The target is the terminase small subunit from Rhodospirillales.

Target sequence: MAKLGARQERFCRQFVECANAAAAARAAGYSDRSSRLAGYRLLRMPRVAERIAQLQQETARSHCRDLDVLLGKLEAVFRQSCEDHQFHVAIRAVELQAKLAGMAPPRTPPALRSPLPRPSNDNDSNHNASNHQD

Starting binder: SDIQELKRALVRNLKRILRTAKEAQRILRREKREHPNAPGSEKRANRRNRRWARELYRLIKRHLKRAEAAL

This is the structural model for those sequences.
């Protein structure tokens, strides 16, 4: 309801970035001598706590929107890579989608190099899979 | 509530990724069937990619079940 003062608002915004009350108080303009105490006092104020929660929710919504965009772009890379028979790119796109969503996916297999015409018969046999990891 | 909205967004995202992982499995199986005479290195890469895609699908499915249970 009542608005925060400018220094209190700066404190809230800094605290959301660093999660350190003393550092946020210094960044907001409180003196070094009093910043630890000011930071703790500010966090106990209901209006300050409420503003921090609001800012955290805004940040979470923004991250969700950004994630939706990035997942869509990776889905487009996946589809195009499949059409181009670039299957290593396609599986890397899905790996990145999973990583962005906070999962720990299994390691992506090494990329295949496109074959060039070869003078030797390197088929099938005990071929060393020294592929690039990209 | 805002928390429920974030939980529903997670479920939607996991479903998107699960669909892509399933399609990856389908495409890699088709590639195997359509090129039975491919060089051995390409066959081995396809097999590794299919194993990887299956493991990823299972991982995403576990995360999706947990996220749905938390709604």
């Amino acid at each position: 309801m009542a608005k925060l003062g400018a220094r209190q608002e700066r404190f809230c915004r800094q605290f959301v970035e660093c999660a350190n009350a003393a550092a946020a108080a210094r960044a907001a303009g409180y003196s070094d001598r009093s910043s630890r105490l000011a930071g703790y006092r500010l966090l106990r104020m209901p209006r300050v706590a409420e503003r921090i929660a609001q800012l955290q929710q805004e940040t979470a919504r923004s991250h969700c929107r950004d994630l939706d965009v990035l997942l869509g772009k990776l889905e487009a890379v996946f589809r195009q890579s499949c059409e181009d028979h670039q299957f290593h790119v396609a599986i890397r796109a899905v790996e990145l989608q999973a990583k962005l969503a906070g999962m720990a996916p299994p390691r992506t297999p090494p990329a295949l190099r496109s074959p060039l015409p070869r003078p030797s018969n390197d088929n099938d046999s005990n071929h060393n899979a020294s592929n690039h990891q990209d | 509530s805002d928390i429920q909205e974030l939980k529903r967004a997670l479920v939607r995202n996991l479903k998107r990724i699960l669909r892509t992982a399933k399609e990856a499995q389908r495409i890699l199986r088709r590639e195997k069937r359509e090129h039975p005479n491919a060089p051995g290195s390409e066959k081995r890469a396809n097999r590794r990619n299919r194993r990887w895609a299956r493991e990823l699908y299972r991982l995403i499915k576990r995360h999706l079940k947990r996220a749905e249970a938390a709604l």

All structures and binding outcomes here are computer predictions, not measurements.

What does W52K, in the binder's second helix, do to the starting design?

Prediction: A gain in binding. The starting design has no reliable placement on the target, whereas the variant docks with K52 against target I91. Lysine's slim, flexible chain may fit where a bulky tryptophan cannot. The variant becomes the template, the best design so far, on which the next trial builds.

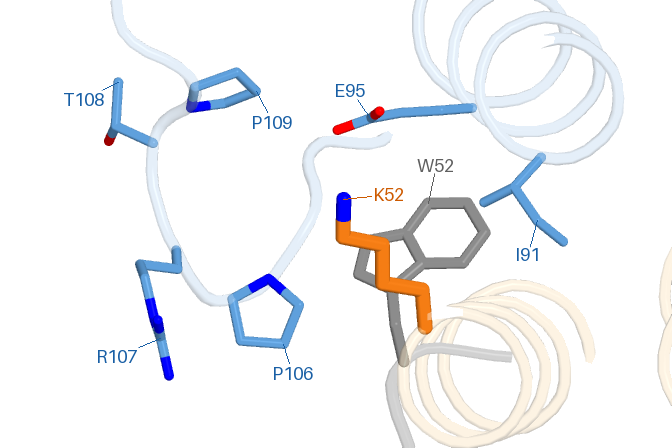
W52K with target I91, E95 and P106 to P109, showing the old side chain in gray, the new in orange and target residues in blue. Only one of the repeated predictions is pictured each time, with dashes for its possible hydrogen bonds; a bond that most other predictions lack is treated as absent in the text.

What if the same position takes a valine, K52V?

Prediction: A large loss. The lysine that lay against target I91 is gone, and the binder no longer docks convincingly. Short, branched valine may lack the reach, and it also suits helices less well. K52 stays.

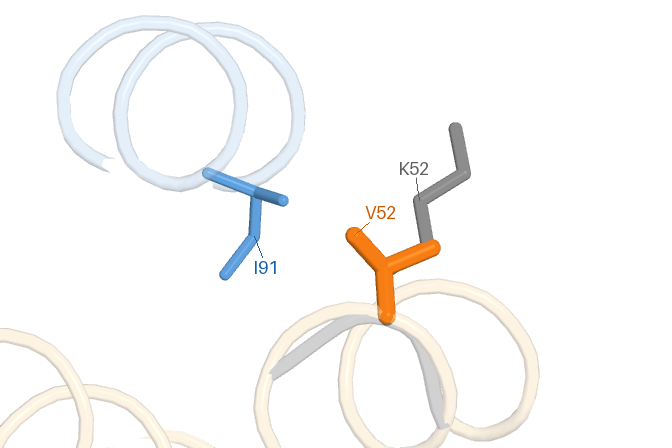
K52V laid onto the template's pose, with target I91.

How does E31N, in the first helix, fare?

Prediction: The mutation is neutral and is not kept. Binder E31 hydrogen-bonds to target H85 and rests against target F87, while asparagine retains only the F87 contact. The hydrogen bond therefore seems dispensable.

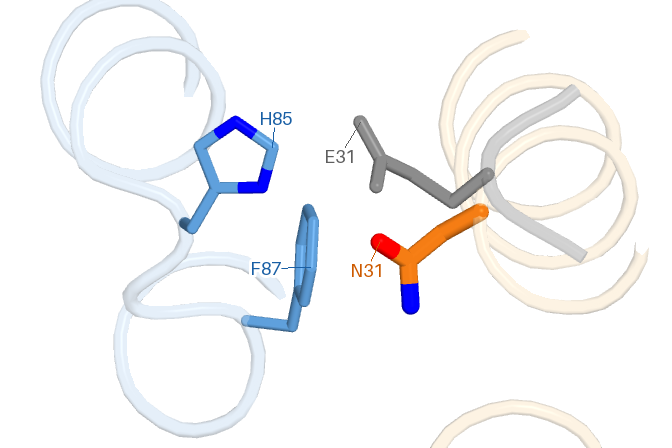
E31N with target H85 and F87.

What follows from D2N, at the start of the first helix?

Prediction: Affinity is about unchanged, so the template keeps D2. The aspartate forms a hydrogen bond with target Q57 and a salt bridge with target R61. Asparagine loses both but still lies against Q57, suggesting that these polar links bring little net benefit.

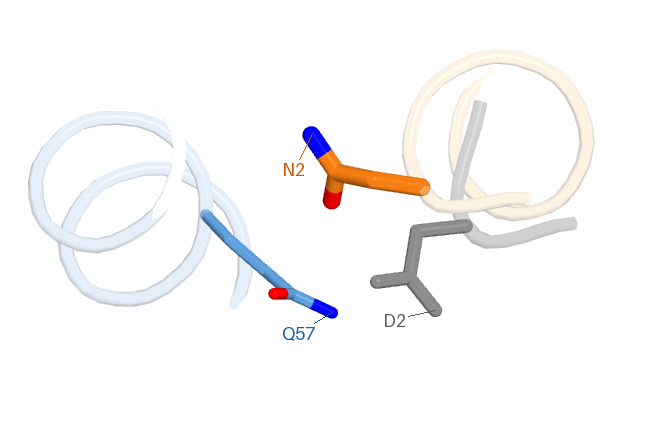
D2N with target Q57, the old binder laid onto the new pose.

What does an aromatic ring do in the second helix, with L56F?

Prediction: Binding is diminished, and L56 stays. Leucine sits against target V94 and E95, and phenylalanine also reaches A98. Elsewhere, binder L6 meets target R61 and binder R16 pairs with target D68, while binder D2 loses its packing against target Q57. The added contacts do not explain the loss, though the rigid ring may fit less comfortably.

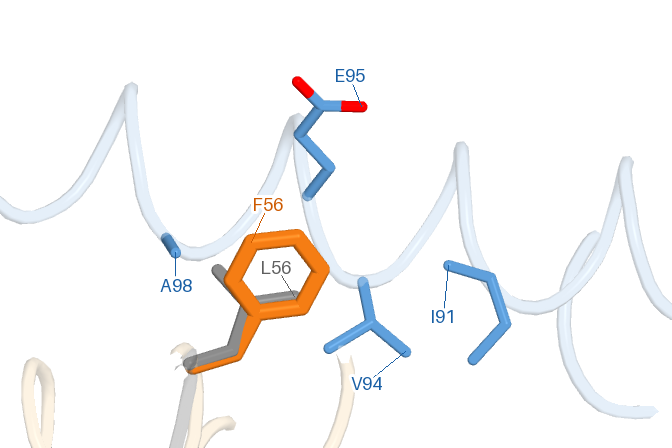
L56F with target I91, V94, E95 and A98, the old binder laid onto the new pose.

And A53Y, about a turn away on that helix?

Prediction: Strongly deleterious. Binder A53 only grazes target I91, yet with tyrosine the design has no dependable binding position. There is probably too little room for a large ring, and the template keeps alanine.

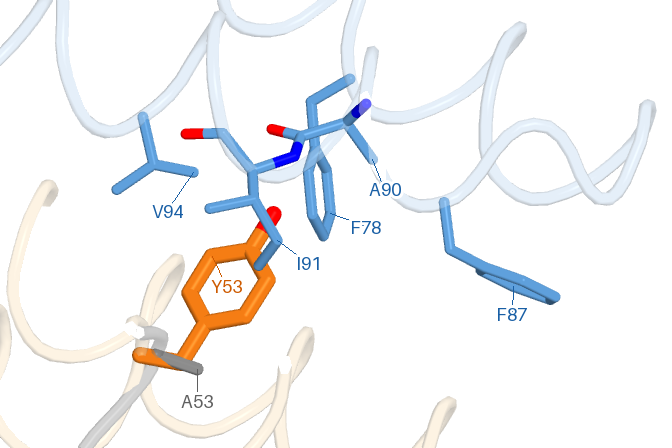
A53Y laid onto the template's pose, with target F78, F87, A90, I91 and V94.

What happens when E5L removes a charge from the first helix?

Prediction: Affinity is higher, and E5L joins W52K in the template. Glutamate has no lasting target contact, while leucine brushes target A60 and R61. The binder shifts, moving its I60 from target M103 to A98 and losing its L14 contact with M103 and its E31 hydrogen bond to target H85. A nonpolar side chain may suit A60 and the hydrocarbon stem of R61, although the shift could also contribute.

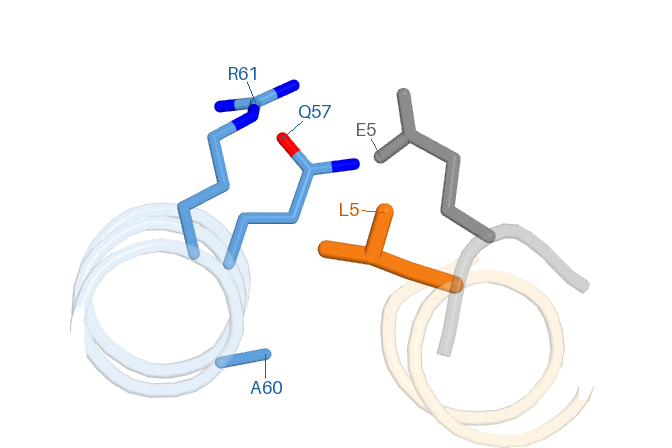
E5L with target Q57, A60 and R61, the old binder laid onto the new pose.

How does the template respond to L28R, late in the first helix?

Prediction: Affinity is far lower, so L28 stays. Leucine lies against the ring of target F87, and the arginine variant finds no reliable pose. A long, charged side chain is probably hard to accommodate on this hydrophobic patch.

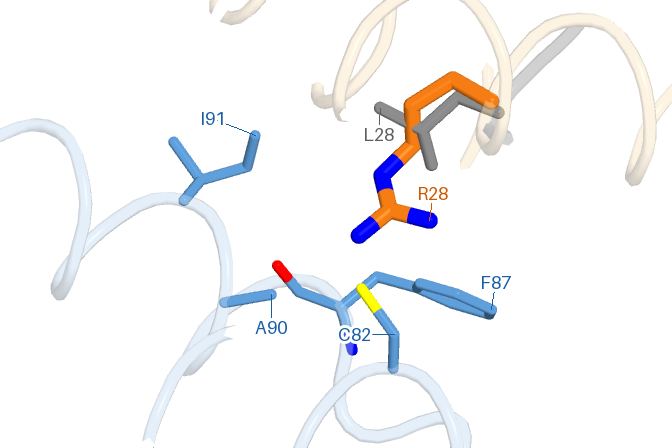
L28R laid onto the template's pose, with target C82, F87, A90 and I91.

What about a positive charge at position 5, L5K?

Prediction: A loss, and the template retains L5. Leucine's light contacts with target A60 and R61 disappear, lysine finds no regular partner, and the binder shifts. Both glutamate and lysine trail leucine, which suggests a preference for a nonpolar residue here.

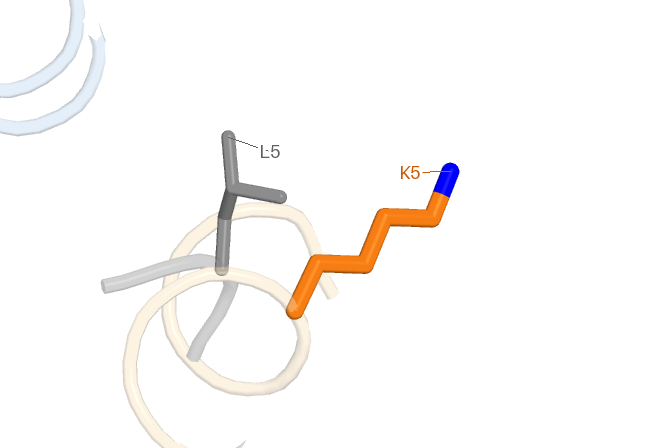
L5K with the old binder laid onto the new pose and no target residue near enough to draw.

What is the effect of N13M, in the first helix?

Prediction: The mutation is deleterious and is dropped. Asparagine contacts target L71, and methionine reaches both L67 and L71, while binder R16 gains a hydrogen bond to the backbone of target D68. Methionine beside two leucines looks chemically reasonable, so the contacts leave this result unexplained.

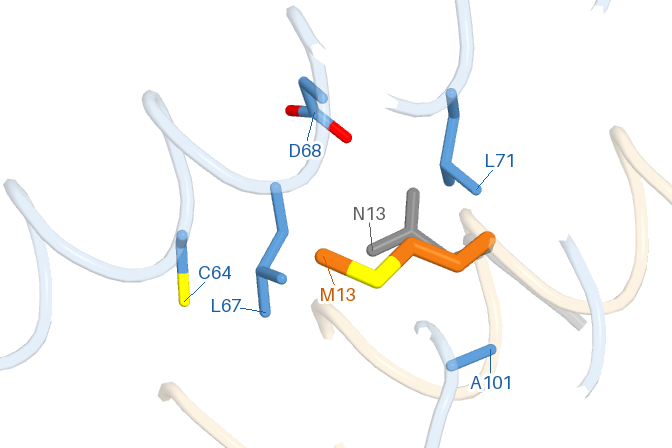
N13M with target C64, L67, D68, L71 and A101.

How does a ring at position 28, L28Y, compare with leucine?

Prediction: Binding is greatly diminished, and L28 remains. Where leucine rested on target F87, tyrosine leaves the binder without a credible docking position. Arginine and tyrosine are both larger and more polar than leucine, and either property could be responsible.

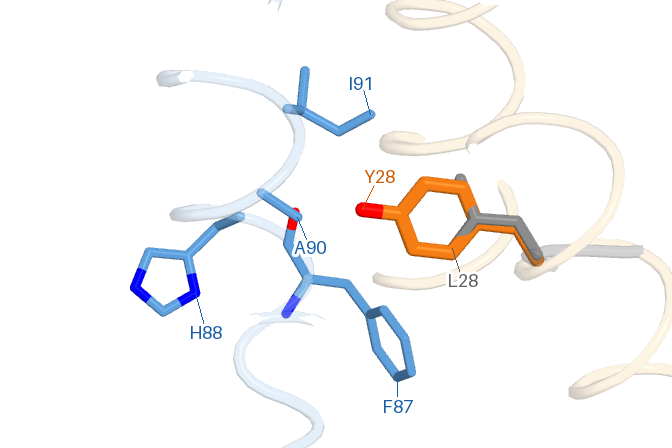
L28Y laid onto the template's pose, with target F87, H88, A90 and I91.

What does A53Y do now that the template carries E5L?

Prediction: Again a large loss. Alanine's faint contact with target I91 gives way to an unsettled pose, as in the earlier trial. The shift that came with E5L apparently opens no room for tyrosine, and A53 stays.

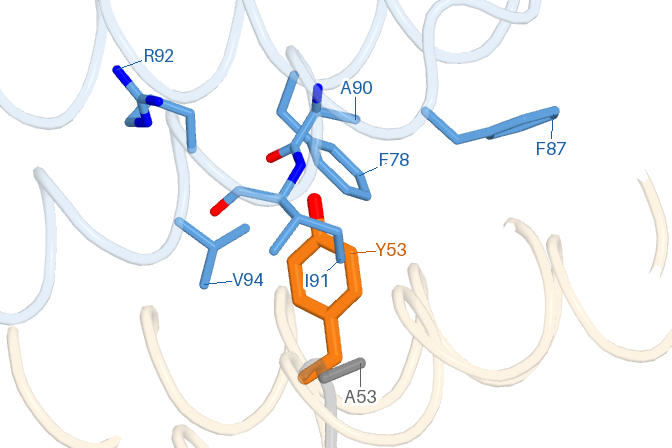
A53Y laid onto the template's pose, with target F78, F87, A90, I91, R92 and V94.

What comes of shortening the side chain at position 2, D2A?

Prediction: A large gain, and D2A enters the template. Aspartate here contacts only target Q57, while alanine nestles against both Q56 and Q57. Further along, binder L5 meets target Q57, binder R16 forms a salt bridge with target D68, and binder I27 reaches target F78. Since asparagine was neutral on an earlier template, alanine's small size and preference for helices may matter more than the removal of charge.

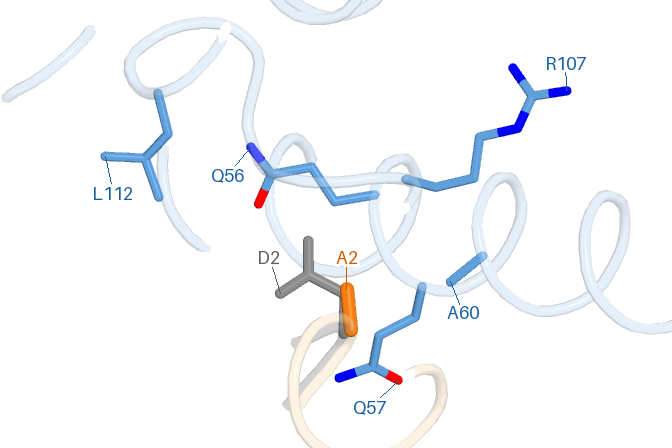
D2A with target Q56, Q57, A60, R107 and L112.

What if L10D puts an acid into the first helix?

Prediction: Neutral, and the template is unchanged. Leucine and aspartate each just skim target A101. So marginal a contact may be why a drastic change in chemistry matters little.

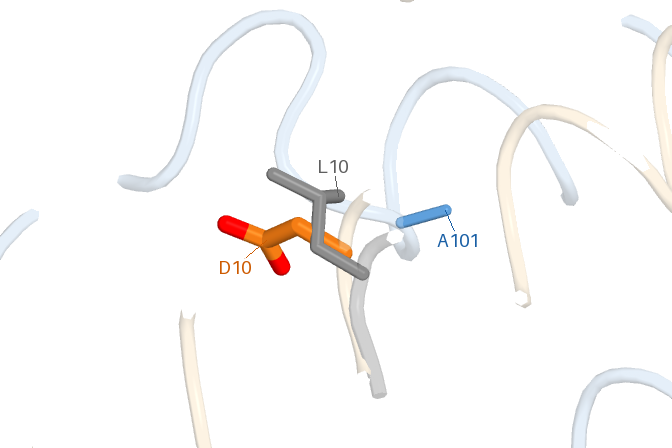
L10D with target A101.

How does a smaller residue fare at position 28, with L28V?

Prediction: Affinity stays about level, and L28 is retained. Leucine now contacts target F87 and I91, while valine reaches only F87. Binder K52 also loses I91, but binder A53 settles against it and binder T20 meets target V94. Unlike arginine and tyrosine, a compact hydrophobic residue seems to be accommodated by repacking.

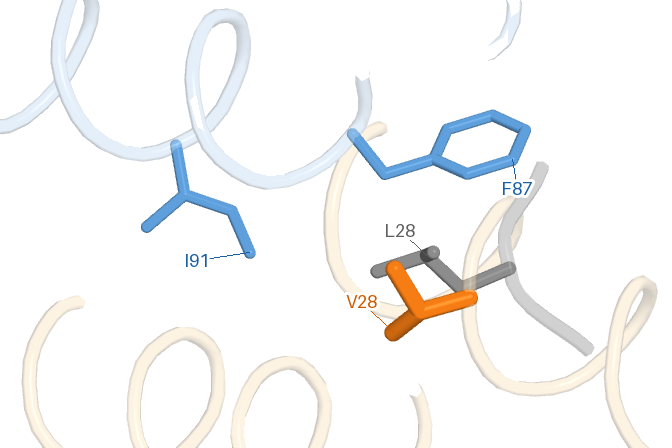
L28V with target F87 and I91.

What does R66N do, near the end of the second helix?

Prediction: Neither gain nor loss, so the mutation is not carried forward. Neither arginine nor asparagine keeps a consistent contact with the target, as expected for a position outside the interface.

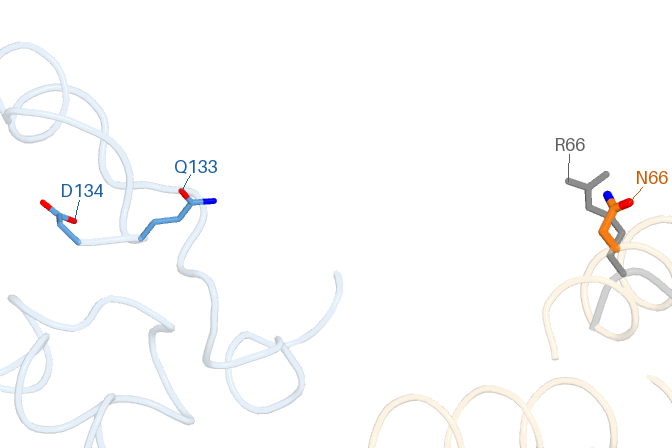
R66N with target Q133 and D134.

Which design is best overall?

It is D2A+E5L+W52K, which has a confidently modelled interface and far higher predicted affinity than the start.

Final binder: SAIQLLKRALVRNLKRILRTAKEAQRILRREKREHPNAPGSEKRANRRNRRKARELYRLIKRHLKRAEAAL

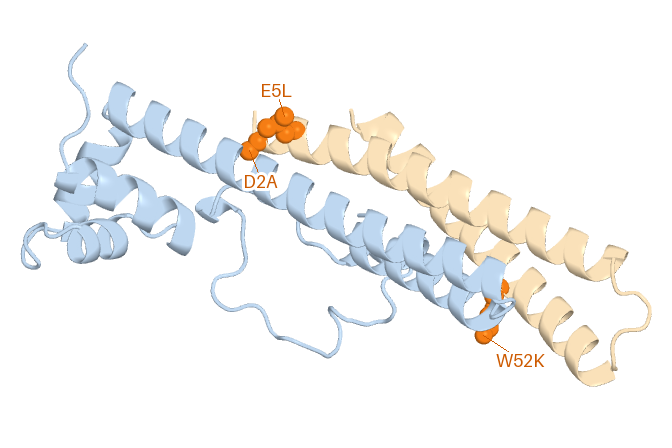
The final complex, with the target pale blue, the binder pale orange and the side chains changed by D2A+E5L+W52K as orange spheres.

What does this target want from a binder?

The predictions favor two helices that cover a largely hydrophobic surface. Early in the first helix, a small A2 lies against target Q56 and Q57, and nonpolar L5 and L6 cover target Q57, A60 and R61. Binder N13, R16 and I17 gather around target L71, with R16 forming salt bridges to target D68 and E75. Binder T20, E23, A24 and I27 surround target F78, while binder I27, L28 and E31 meet target F87. Position 28 does best with a modest hydrophobic residue, leucine or valine.

On the second helix, the predictions favor a long, flexible lysine at 52, which joins N49 against target I91, and a small alanine at 53. Binder L56 covers target V94 and E95, and binder I60 meets target A98.

They disfavor a charge at binder position 5, methionine at 13, arginine or tyrosine at 28, tryptophan or valine at 52, tyrosine at 53 and phenylalanine at 56. Positions 10, 31 and 66 each tolerate the one substitution tried. Side chains that fit the available space appear to serve predicted binding better than those that merely reach more target residues.